Engineer: The target is an avian galectin: MPRMLITITGTMNAKPKRFSLDFKRGHDIAFHFNPRFDDSYGKVIVCNSMLQNNWGKEERTAPQFPFEAGKPFKVQVLCEADHFKVAVNDAHLLQYNHREKRLNEVTKLCIAGDISLTSVMPTMI

The starting minibinder is: MKTKTVVINFGPPPRFAYQISEEGNIIYVYDFDEEKWVPAIEKDAEEIEELSEEEIDELVREYLEEQQ

Modelled complex:
Amino acid sequence: MPRMLITITGTMNAKPKRFSLDFKRGHDIAFHFNPRFDDSYGKVIVCNSMLQNNWGKEERTAPQFPFEAGKPFKVQVLCEADHFKVAVNDAHLLQYNHREKRLNEVTKLCIAGDISLTSVMPTMI
Amino acid sequence: MKTKTVVINFGPPPRFAYQISEEGNIIYVYDFDEEKWVPAIEKDAEEIEELSEEEIDELVREYLEEQQ
Repeated sequence: MPRMLITITGTMNAKPKRFSLDFKRGHDIAFHFNPRFDDSYGKVIVCNSMLQNNWGKEERTAPQFPFEAGKPFKVQVLCEADHFKVAVNDAHLLQYNHREKRLNEVTKLCIAGDISLTSVMPTMI
Repeated sequence: MKTKTVVINFGPPPRFAYQISEEGNIIYVYDFDEEKWVPAIEKDAEEIEELSEEEIDELVREYLEEQQ
């Protein structure tokens, strides 16, 4: 996945609870990106990794929550040397430092939750 | 389209993406050139539910080979 930009577009469901992007290395989740409308303390974006069946420490570093119920969105995820970089609607949102460093073995993206997906485009930059 | 699960394989060729319809009876495969989801594989929802991820991957790969 090094130097790969993945662009997805879709529409948030009308009454969403949450959705996730899981960038996977086999069974491991190198990067879990999880916007939640329904977290105990309100809207938050939770990021983590699941390595050898163990979740690590949650990161909640996004300075804003750019997703809106019922509205279209664009998410861009760029794999850089030291971190994933995430932009939403062309505005930078967060960075996630690599915990899984075997980036060439991260070969699958799974998307789940309360969205309707319109397009997906993996691009090398 | 509402989606149950979307999978994008961007590893070894061929790359592909699929999603399963809300009713669970259609596997949509993404056409990267046309930029659209194609209703590629239709089966009973119970049959698709019983398939493993690897089995779905193989169905999608077979579909793509038939399109060449």

Analyst: All structures and binding outcomes here are computed predictions, not measurements.

Engineer: The first design makes p.Thr5Lys and p.Ile8Phe in the binder's first strand. Thr5 grazes target Ile111, while Ile8 forms a backbone hydrogen bond with target Leu109 and packs against Leu109, Ile111 and Val120. What happens to predicted affinity?

Analyst: It increases, making this the incumbent. Lys5 meets target Cys110. Phe8 keeps the backbone bond and trades target Ile111 for Ile6 and Pro122. A ring plausibly suits this hydrophobic patch, but neither edit can be credited alone.

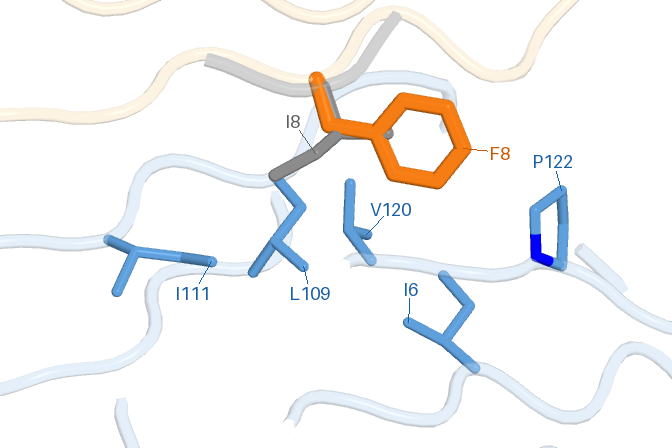
Edit p.Ile8Phe near target Ile6, Leu109, Ile111, Val120 and Pro122, with the old side chain gray, the new one orange and target residues blue. These views use one predicted model apiece and draw its polar contacts as dashes; the text goes by what most predictions agree on, which may be fewer bonds.

Engineer: Binder Lys2, in a loop, brushes target Asn13 and Ser116. Would p.Lys2Leu be worth keeping?

Analyst: No, predicted binding declines. Leu2 only skims those residues and target Ile115, so it probably buries little. Binder Phe32 also loses target Val120 and Pro122, for no obvious reason.

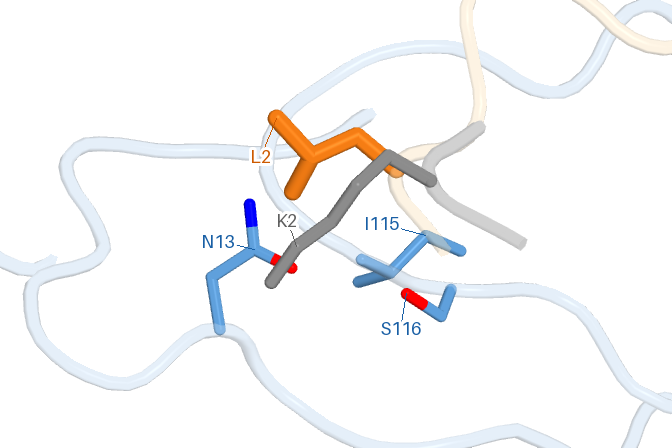
Edit p.Lys2Leu near target Asn13, Ile115 and Ser116.

Engineer: In the first strand, binder Val6 pairs with target Ile111's backbone and packs on Ile111 and Leu117. Is p.Val6His stronger or weaker than the incumbent?

Analyst: Much weaker, as modelled. His6 keeps those contacts and adds a hydrogen bond to Ile111's backbone, but binder Lys5 and Phe32 lose some packing. A bulkier, polar ring may fit poorly between these aliphatic side chains.

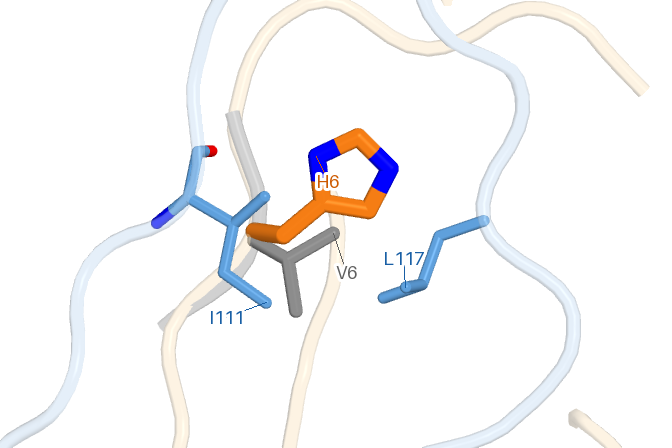
Edit p.Val6His near target Ile111 and Leu117.

Engineer: Binder loop residue Gly11 makes a backbone hydrogen bond with target Thr107. How does p.Gly11Thr affect affinity?

Analyst: Predicted affinity decreases. Thr11 rests against Thr107 but loses the bond. The loop may need a backbone shape that glycine adopts more easily.

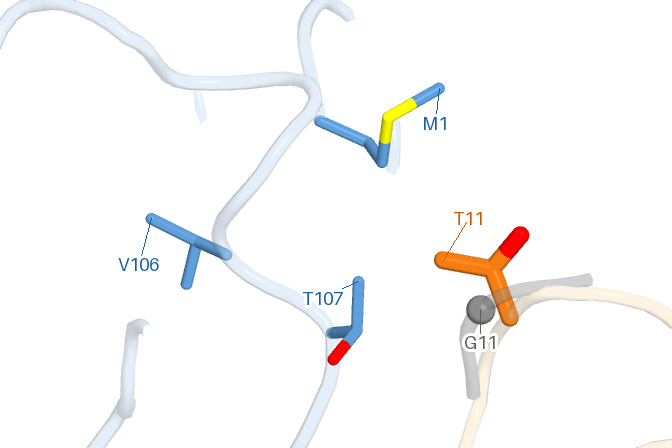
Edit p.Gly11Thr near target Met1, Val106 and Thr107.

Engineer: Binder loop residue Phe10 bonds to target Thr107's backbone and nestles among Met1, Met4, Ile6, Phe23 and Val106 through Leu109. Trp37, in the binder's fourth strand, touches target Leu117 and hydrogen-bonds to Thr118's backbone. Are p.Phe10Glu and p.Trp37Phe worth adopting together?

Analyst: No, predicted binding falls sharply, and no reliable bound arrangement emerges. Burying glutamate in a greasy pocket is probably costly, and phenylalanine lacks tryptophan's hydrogen-bond donor. Their shares cannot be separated.

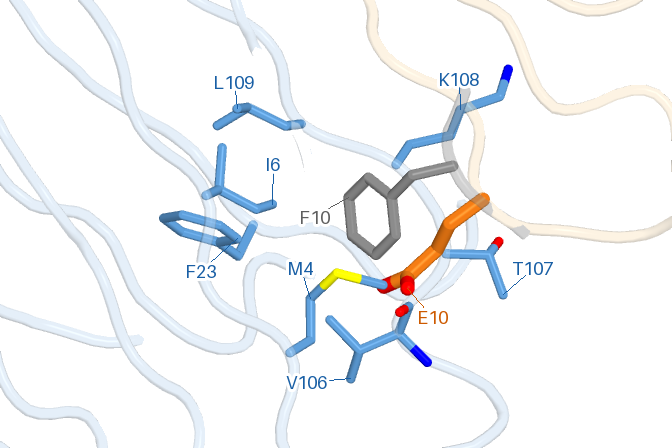
Edit p.Phe10Glu near target Met4, Ile6, Phe23, Val106 and Leu109.

Engineer: Does p.Trp37Leu alone, replacing that link to target Leu117 and Thr118, give a stronger or weaker binder?

Analyst: A weaker one, by prediction. Leu37 makes no lasting target contact, suggesting that tryptophan's reach and ring NH matter more than hydrophobicity alone.

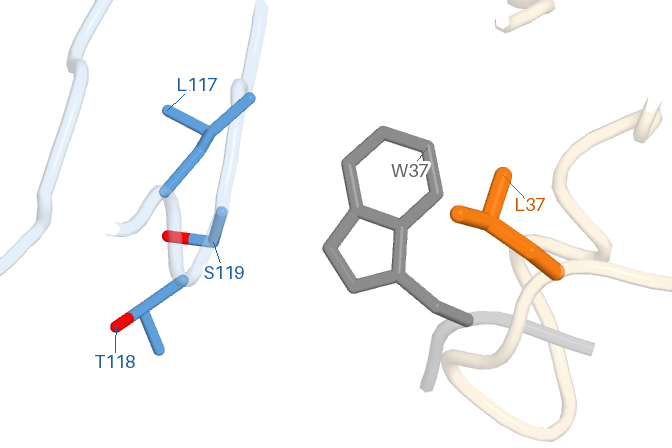
Edit p.Trp37Leu near target Leu117, Thr118 and Ser119.

Engineer: Next come p.Phe10Trp, in the pocket by target Met4 and Ile6, and p.Glu53Phe. Glu53, on the binder's second helix, forms a salt bridge with target Lys108. What is the effect?

Analyst: Computed affinity drops steeply. Trp10 keeps most pocket contacts and adds a hydrogen bond to target Val106's backbone, while Phe53 gives up the bridge and lies against target Cys110. Pocket crowding, the missing charge or both could be responsible.

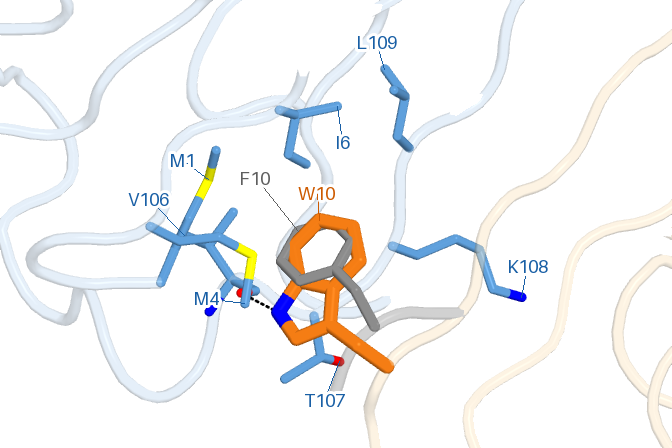
Edit p.Phe10Trp near target Met4, Ile6, Val106, Thr107 and Leu109.

Engineer: Binder Phe8 sits against target Ile6, Leu109, Val120 and Pro122. Would p.Phe8Glu be one to keep?

Analyst: No, predicted binding is far poorer, and the binder's placement becomes uncertain. Those nonpolar neighbours probably cannot compensate for stripping water from a carboxylate.

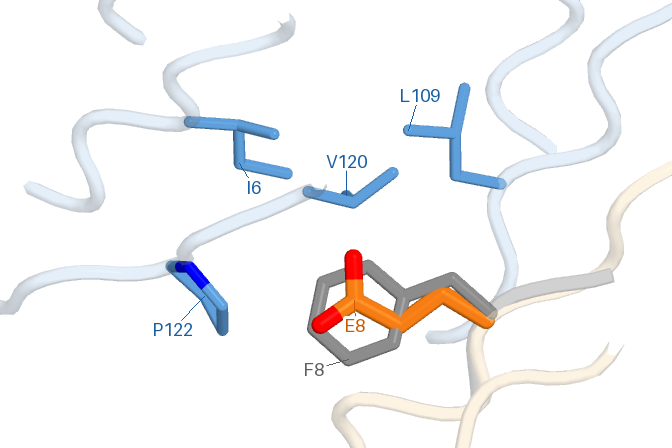
Edit p.Phe8Glu near target Ile6, Leu109, Val120 and Pro122.

Engineer: Binder Lys5 touches target Cys110, and binder loop residue Phe32 covers target Val120 and Pro122. Stronger or weaker with p.Lys5Ile and p.Phe32Tyr?

Analyst: Weaker, in the prediction. Ile5 only grazes target Ile111 and Ala112. Tyr32 hydrogen-bonds to target Val120's backbone and packs on Met121 and Pro122. Its hydroxyl may not repay the cost of leaving water, but either edit could explain the decline.

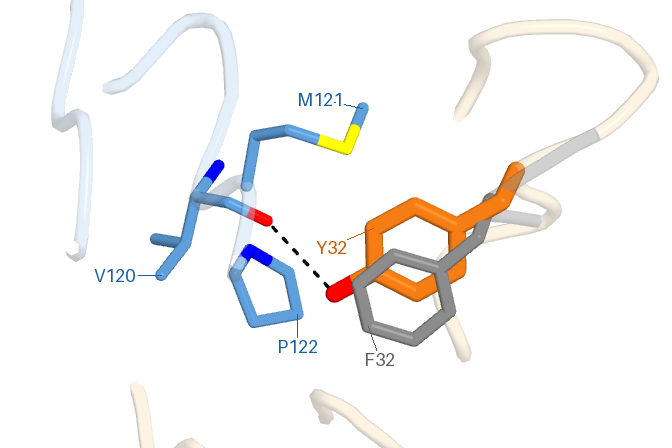
Edit p.Phe32Tyr near target Val120, Met121 and Pro122.

Engineer: Binder helix residues Glu53 and Asp57 both form salt bridges with target Lys108. What do p.Glu53Lys and p.Asp57Thr do?

Analyst: They greatly lower predicted affinity. Both bridges vanish, Thr57 finds no stable partner, and Lys53 approaches target Lys24. Lost attraction and new repulsion probably combine.

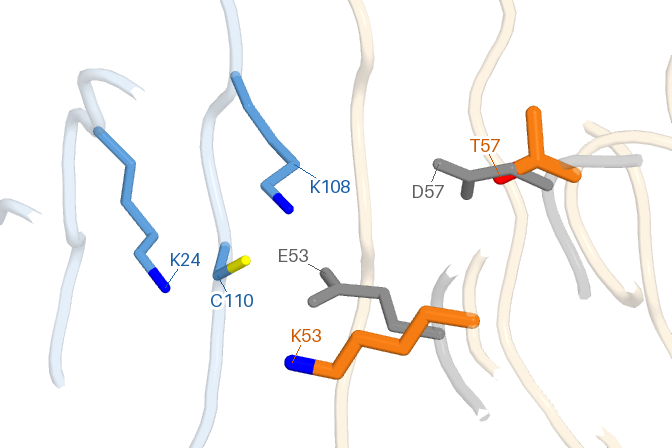
Edits p.Glu53Lys and p.Asp57Thr near target Lys24, Lys108 and Cys110.

Engineer: In the first strand, binder Lys4 skims target Ile111, Ala112 and Gly113, while Lys5 meets Cys110. Should p.Lys4Tyr and p.Lys5Thr be kept?

Analyst: No, modelled binding declines a lot. Tyr4 only brushes target Ile111 and Ile115, and Thr5 has no steady contact. Binder Phe10 loses target Ile6 and Phe23, and binder Gly11 loses its backbone bond, so the pair may shift how the strand sits.

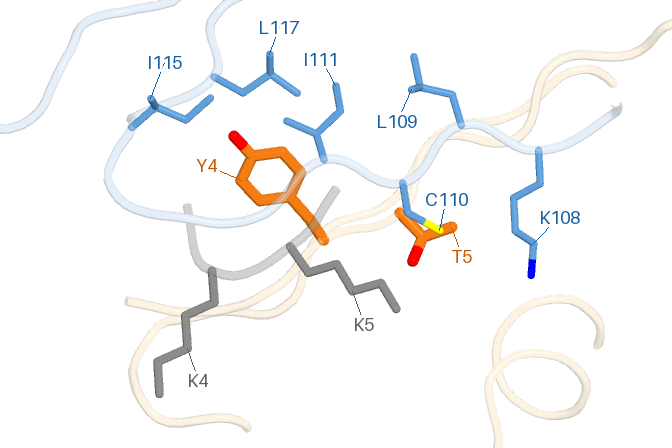
Edits p.Lys4Tyr and p.Lys5Thr near target Cys110, Ile111 and Ile115, with the old binder overlaid on the new pose.

Engineer: And p.Phe8Val, where the binder's ring meets target Ile6, Leu109, Val120 and Pro122: stronger or weaker?

Analyst: Stronger, as predicted, so it becomes the incumbent, with Lys5 retained. Val8 keeps the backbone bond and packs on just Leu109 and Val120. Binder Phe32 regains target Met121, and binder Trp37 regains target Val120. Valine favors strands, and its smaller size may let these neighbours settle.

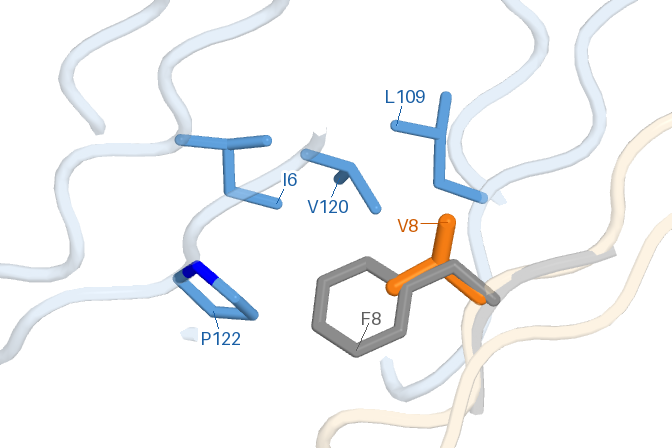
Edit p.Phe8Val near target Ile6, Leu109, Val120 and Pro122.

Engineer: Binder loop residue Thr3 lightly touches target Ile115, Ser116 and Leu117. How does p.Thr3Asn affect affinity?

Analyst: There is no discernible predicted effect, so the incumbent stays. Asn3 lies against target Gly113, apparently swapping one marginal contact for another.

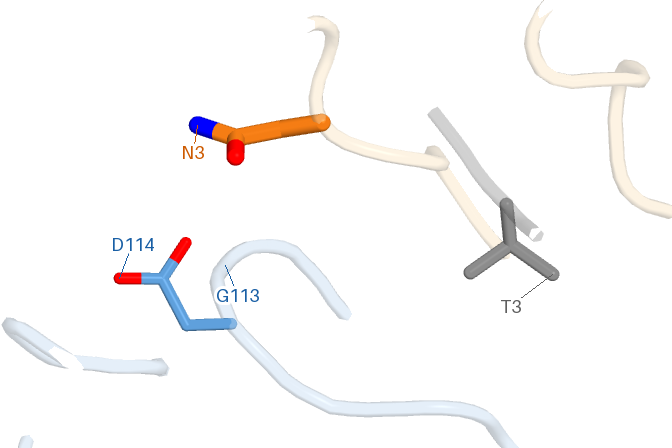
Edit p.Thr3Asn near target Gly113 and Asp114, with the old binder overlaid on the new pose.

Engineer: Binder Phe32 now rests on target Met121 and Pro122. Is p.Phe32Val worth adopting?

Analyst: No, computed binding worsens greatly. Val32 loses steady contact, and binder Tyr30 comes off target Val120. Valine is probably too short to reach from this loop.

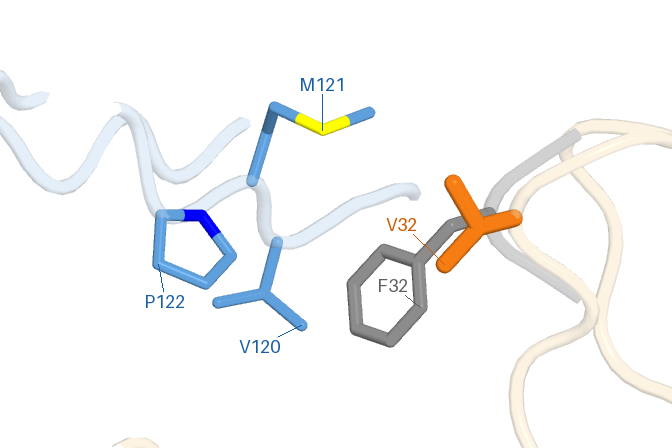
Edit p.Phe32Val near target Val120, Met121 and Pro122.

Engineer: Binder loop residue Arg15 hydrogen-bonds to target Pro122's backbone. Is p.Arg15Asn stronger or weaker?

Analyst: Neither; it is predicted to bind about equally, and Arg15 stays. Asn15 simply leans on Pro122, suggesting the bond is dispensable.

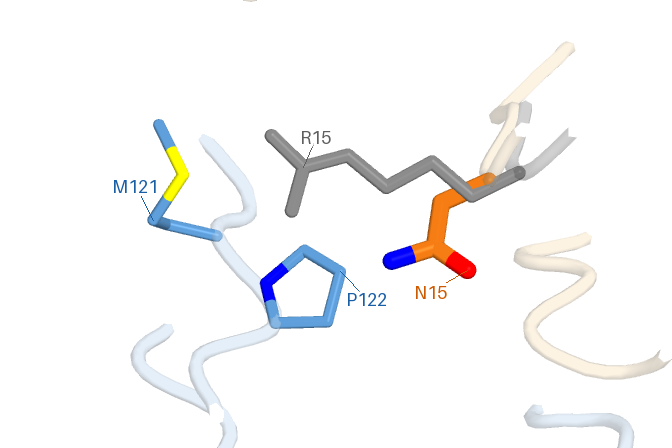
Edit p.Arg15Asn near target Met121 and Pro122.

Engineer: What about replacing that same link to target Pro122 through p.Arg15Tyr?

Analyst: Predicted affinity hardly moves, leaving the incumbent in place. Tyr15 packs on target Met4 and Pro122, so this position seems tolerant. Both Arg15 edits also lose binder Gly11's backbone bond, so that loss alone may not explain the result for p.Gly11Thr.

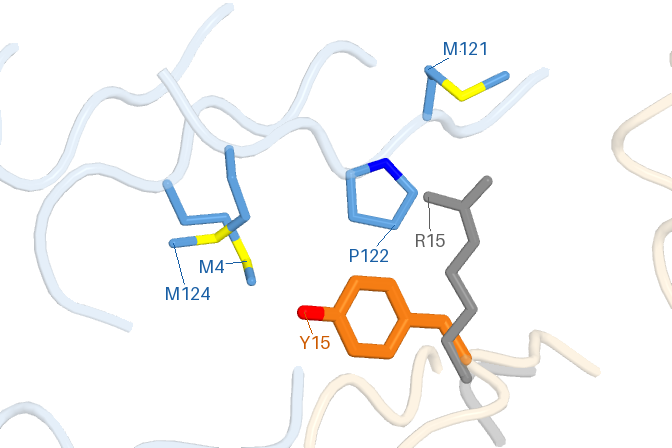
Edit p.Arg15Tyr near target Met4, Met121, Pro122 and Met124.

Engineer: Binder Phe10 fills its pocket, now including target Pro122, and both it and Gly11 bond to target Thr107's backbone. Would p.Phe10Leu with p.Gly11Ala be worth keeping?

Analyst: No, binding is expected to decline. Leu10 keeps its backbone bond but loses target Ile6 and Val106, while Ala11 touches Thr107 without bonding. An underfilled pocket, a less flexible loop or both may contribute.

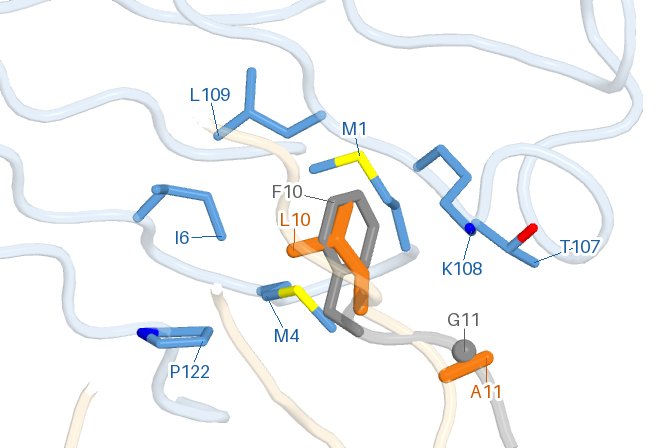
Edits p.Phe10Leu and p.Gly11Ala near target Met4, Ile6, Thr107 and Leu109.

Engineer: Gln19, in the binder's second strand, grazes target Leu117, and binder Phe32 contacts target Met121 and Pro122. Stronger or weaker with p.Gln19Val and p.Phe32Tyr?

Analyst: Far weaker, as modelled. Val19 makes no lasting contact, Tyr32 keeps both partners, and binder Tyr30 loses target Val120. The contacts don't explain so large a drop. Both designs with Tyr32 fare worse, but neither isolates it.

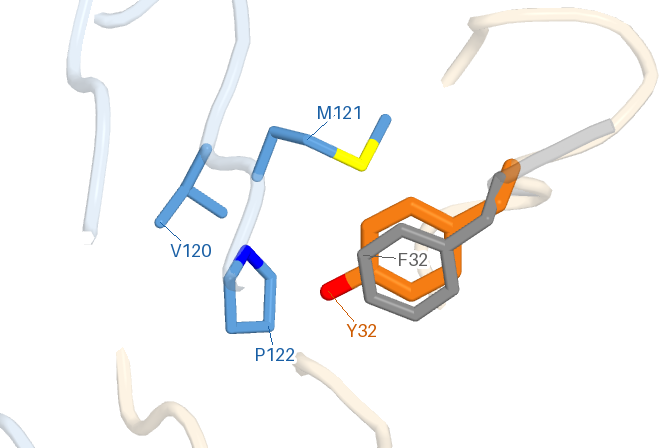
Edit p.Phe32Tyr near target Val120, Met121 and Pro122.

Engineer: Binder Val8 pairs with target Leu109's backbone and packs on Leu109 and Val120. What is the effect of p.Val8Ser?

Analyst: Predicted affinity decreases sharply. Ser8 keeps the backbone bond but loses both packing contacts, so being small seems insufficient without a nonpolar surface.

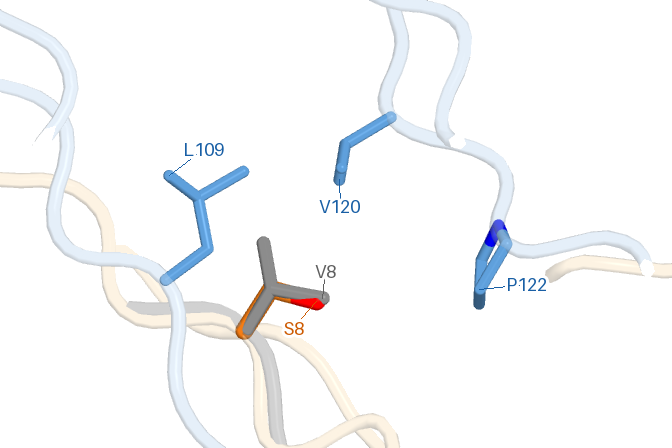
Edit p.Val8Ser near target Leu109, Val120 and Pro122.

Engineer: Which design is best overall?

Analyst: The incumbent, carrying p.Thr5Lys and p.Ile8Val relative to the start. It is predicted to bind far better than the starting design, with a confidently modelled interface.

Its sequence is: MKTKKVVVNFGPPPRFAYQISEEGNIIYVYDFDEEKWVPAIEKDAEEIEELSEEEIDELVREYLEEQQ

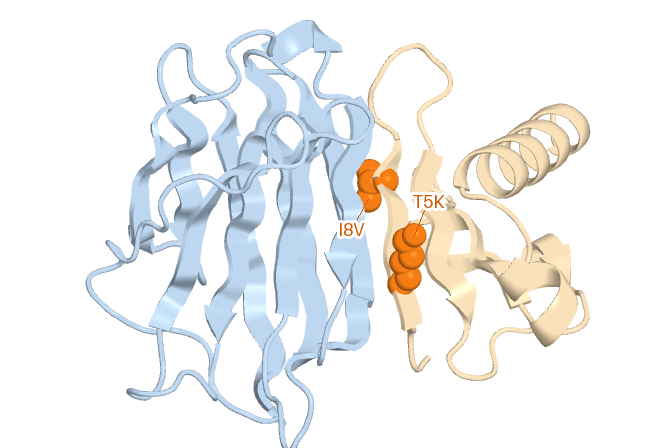
The final complex, with the target pale blue, the binder pale orange and side chains that differ from the start as orange spheres.

Engineer: What does this target want from a binder?

Analyst: The predictions favor a strand paired along target Leu109 and Ile111, with compact hydrophobic side chains at binder positions 6 and 8. Beyond it, they favor binder Phe10 in the pocket by target Met4, Ile6 and Val106, followed by Gly11, although Phe10 is never edited alone.

Alongside, they favor the binder's aromatics: Tyr30 on target Ser119 and Val120, Phe32 on Met121 and Pro122, and Trp37 bonding to Thr118's backbone. Acidic binder residues at 53 and 57 complement target Lys108. Binder positions 3 and 15 appear tolerant, while Lys5's own contribution remains unresolved.

The predictions argue against polar or charged groups in the hydrophobic sites, shrinking binder Phe32 or Trp37, and stripping the negative charge opposite target Lys108. Extra contacts or hydrogen bonds do not by themselves mean better predicted binding.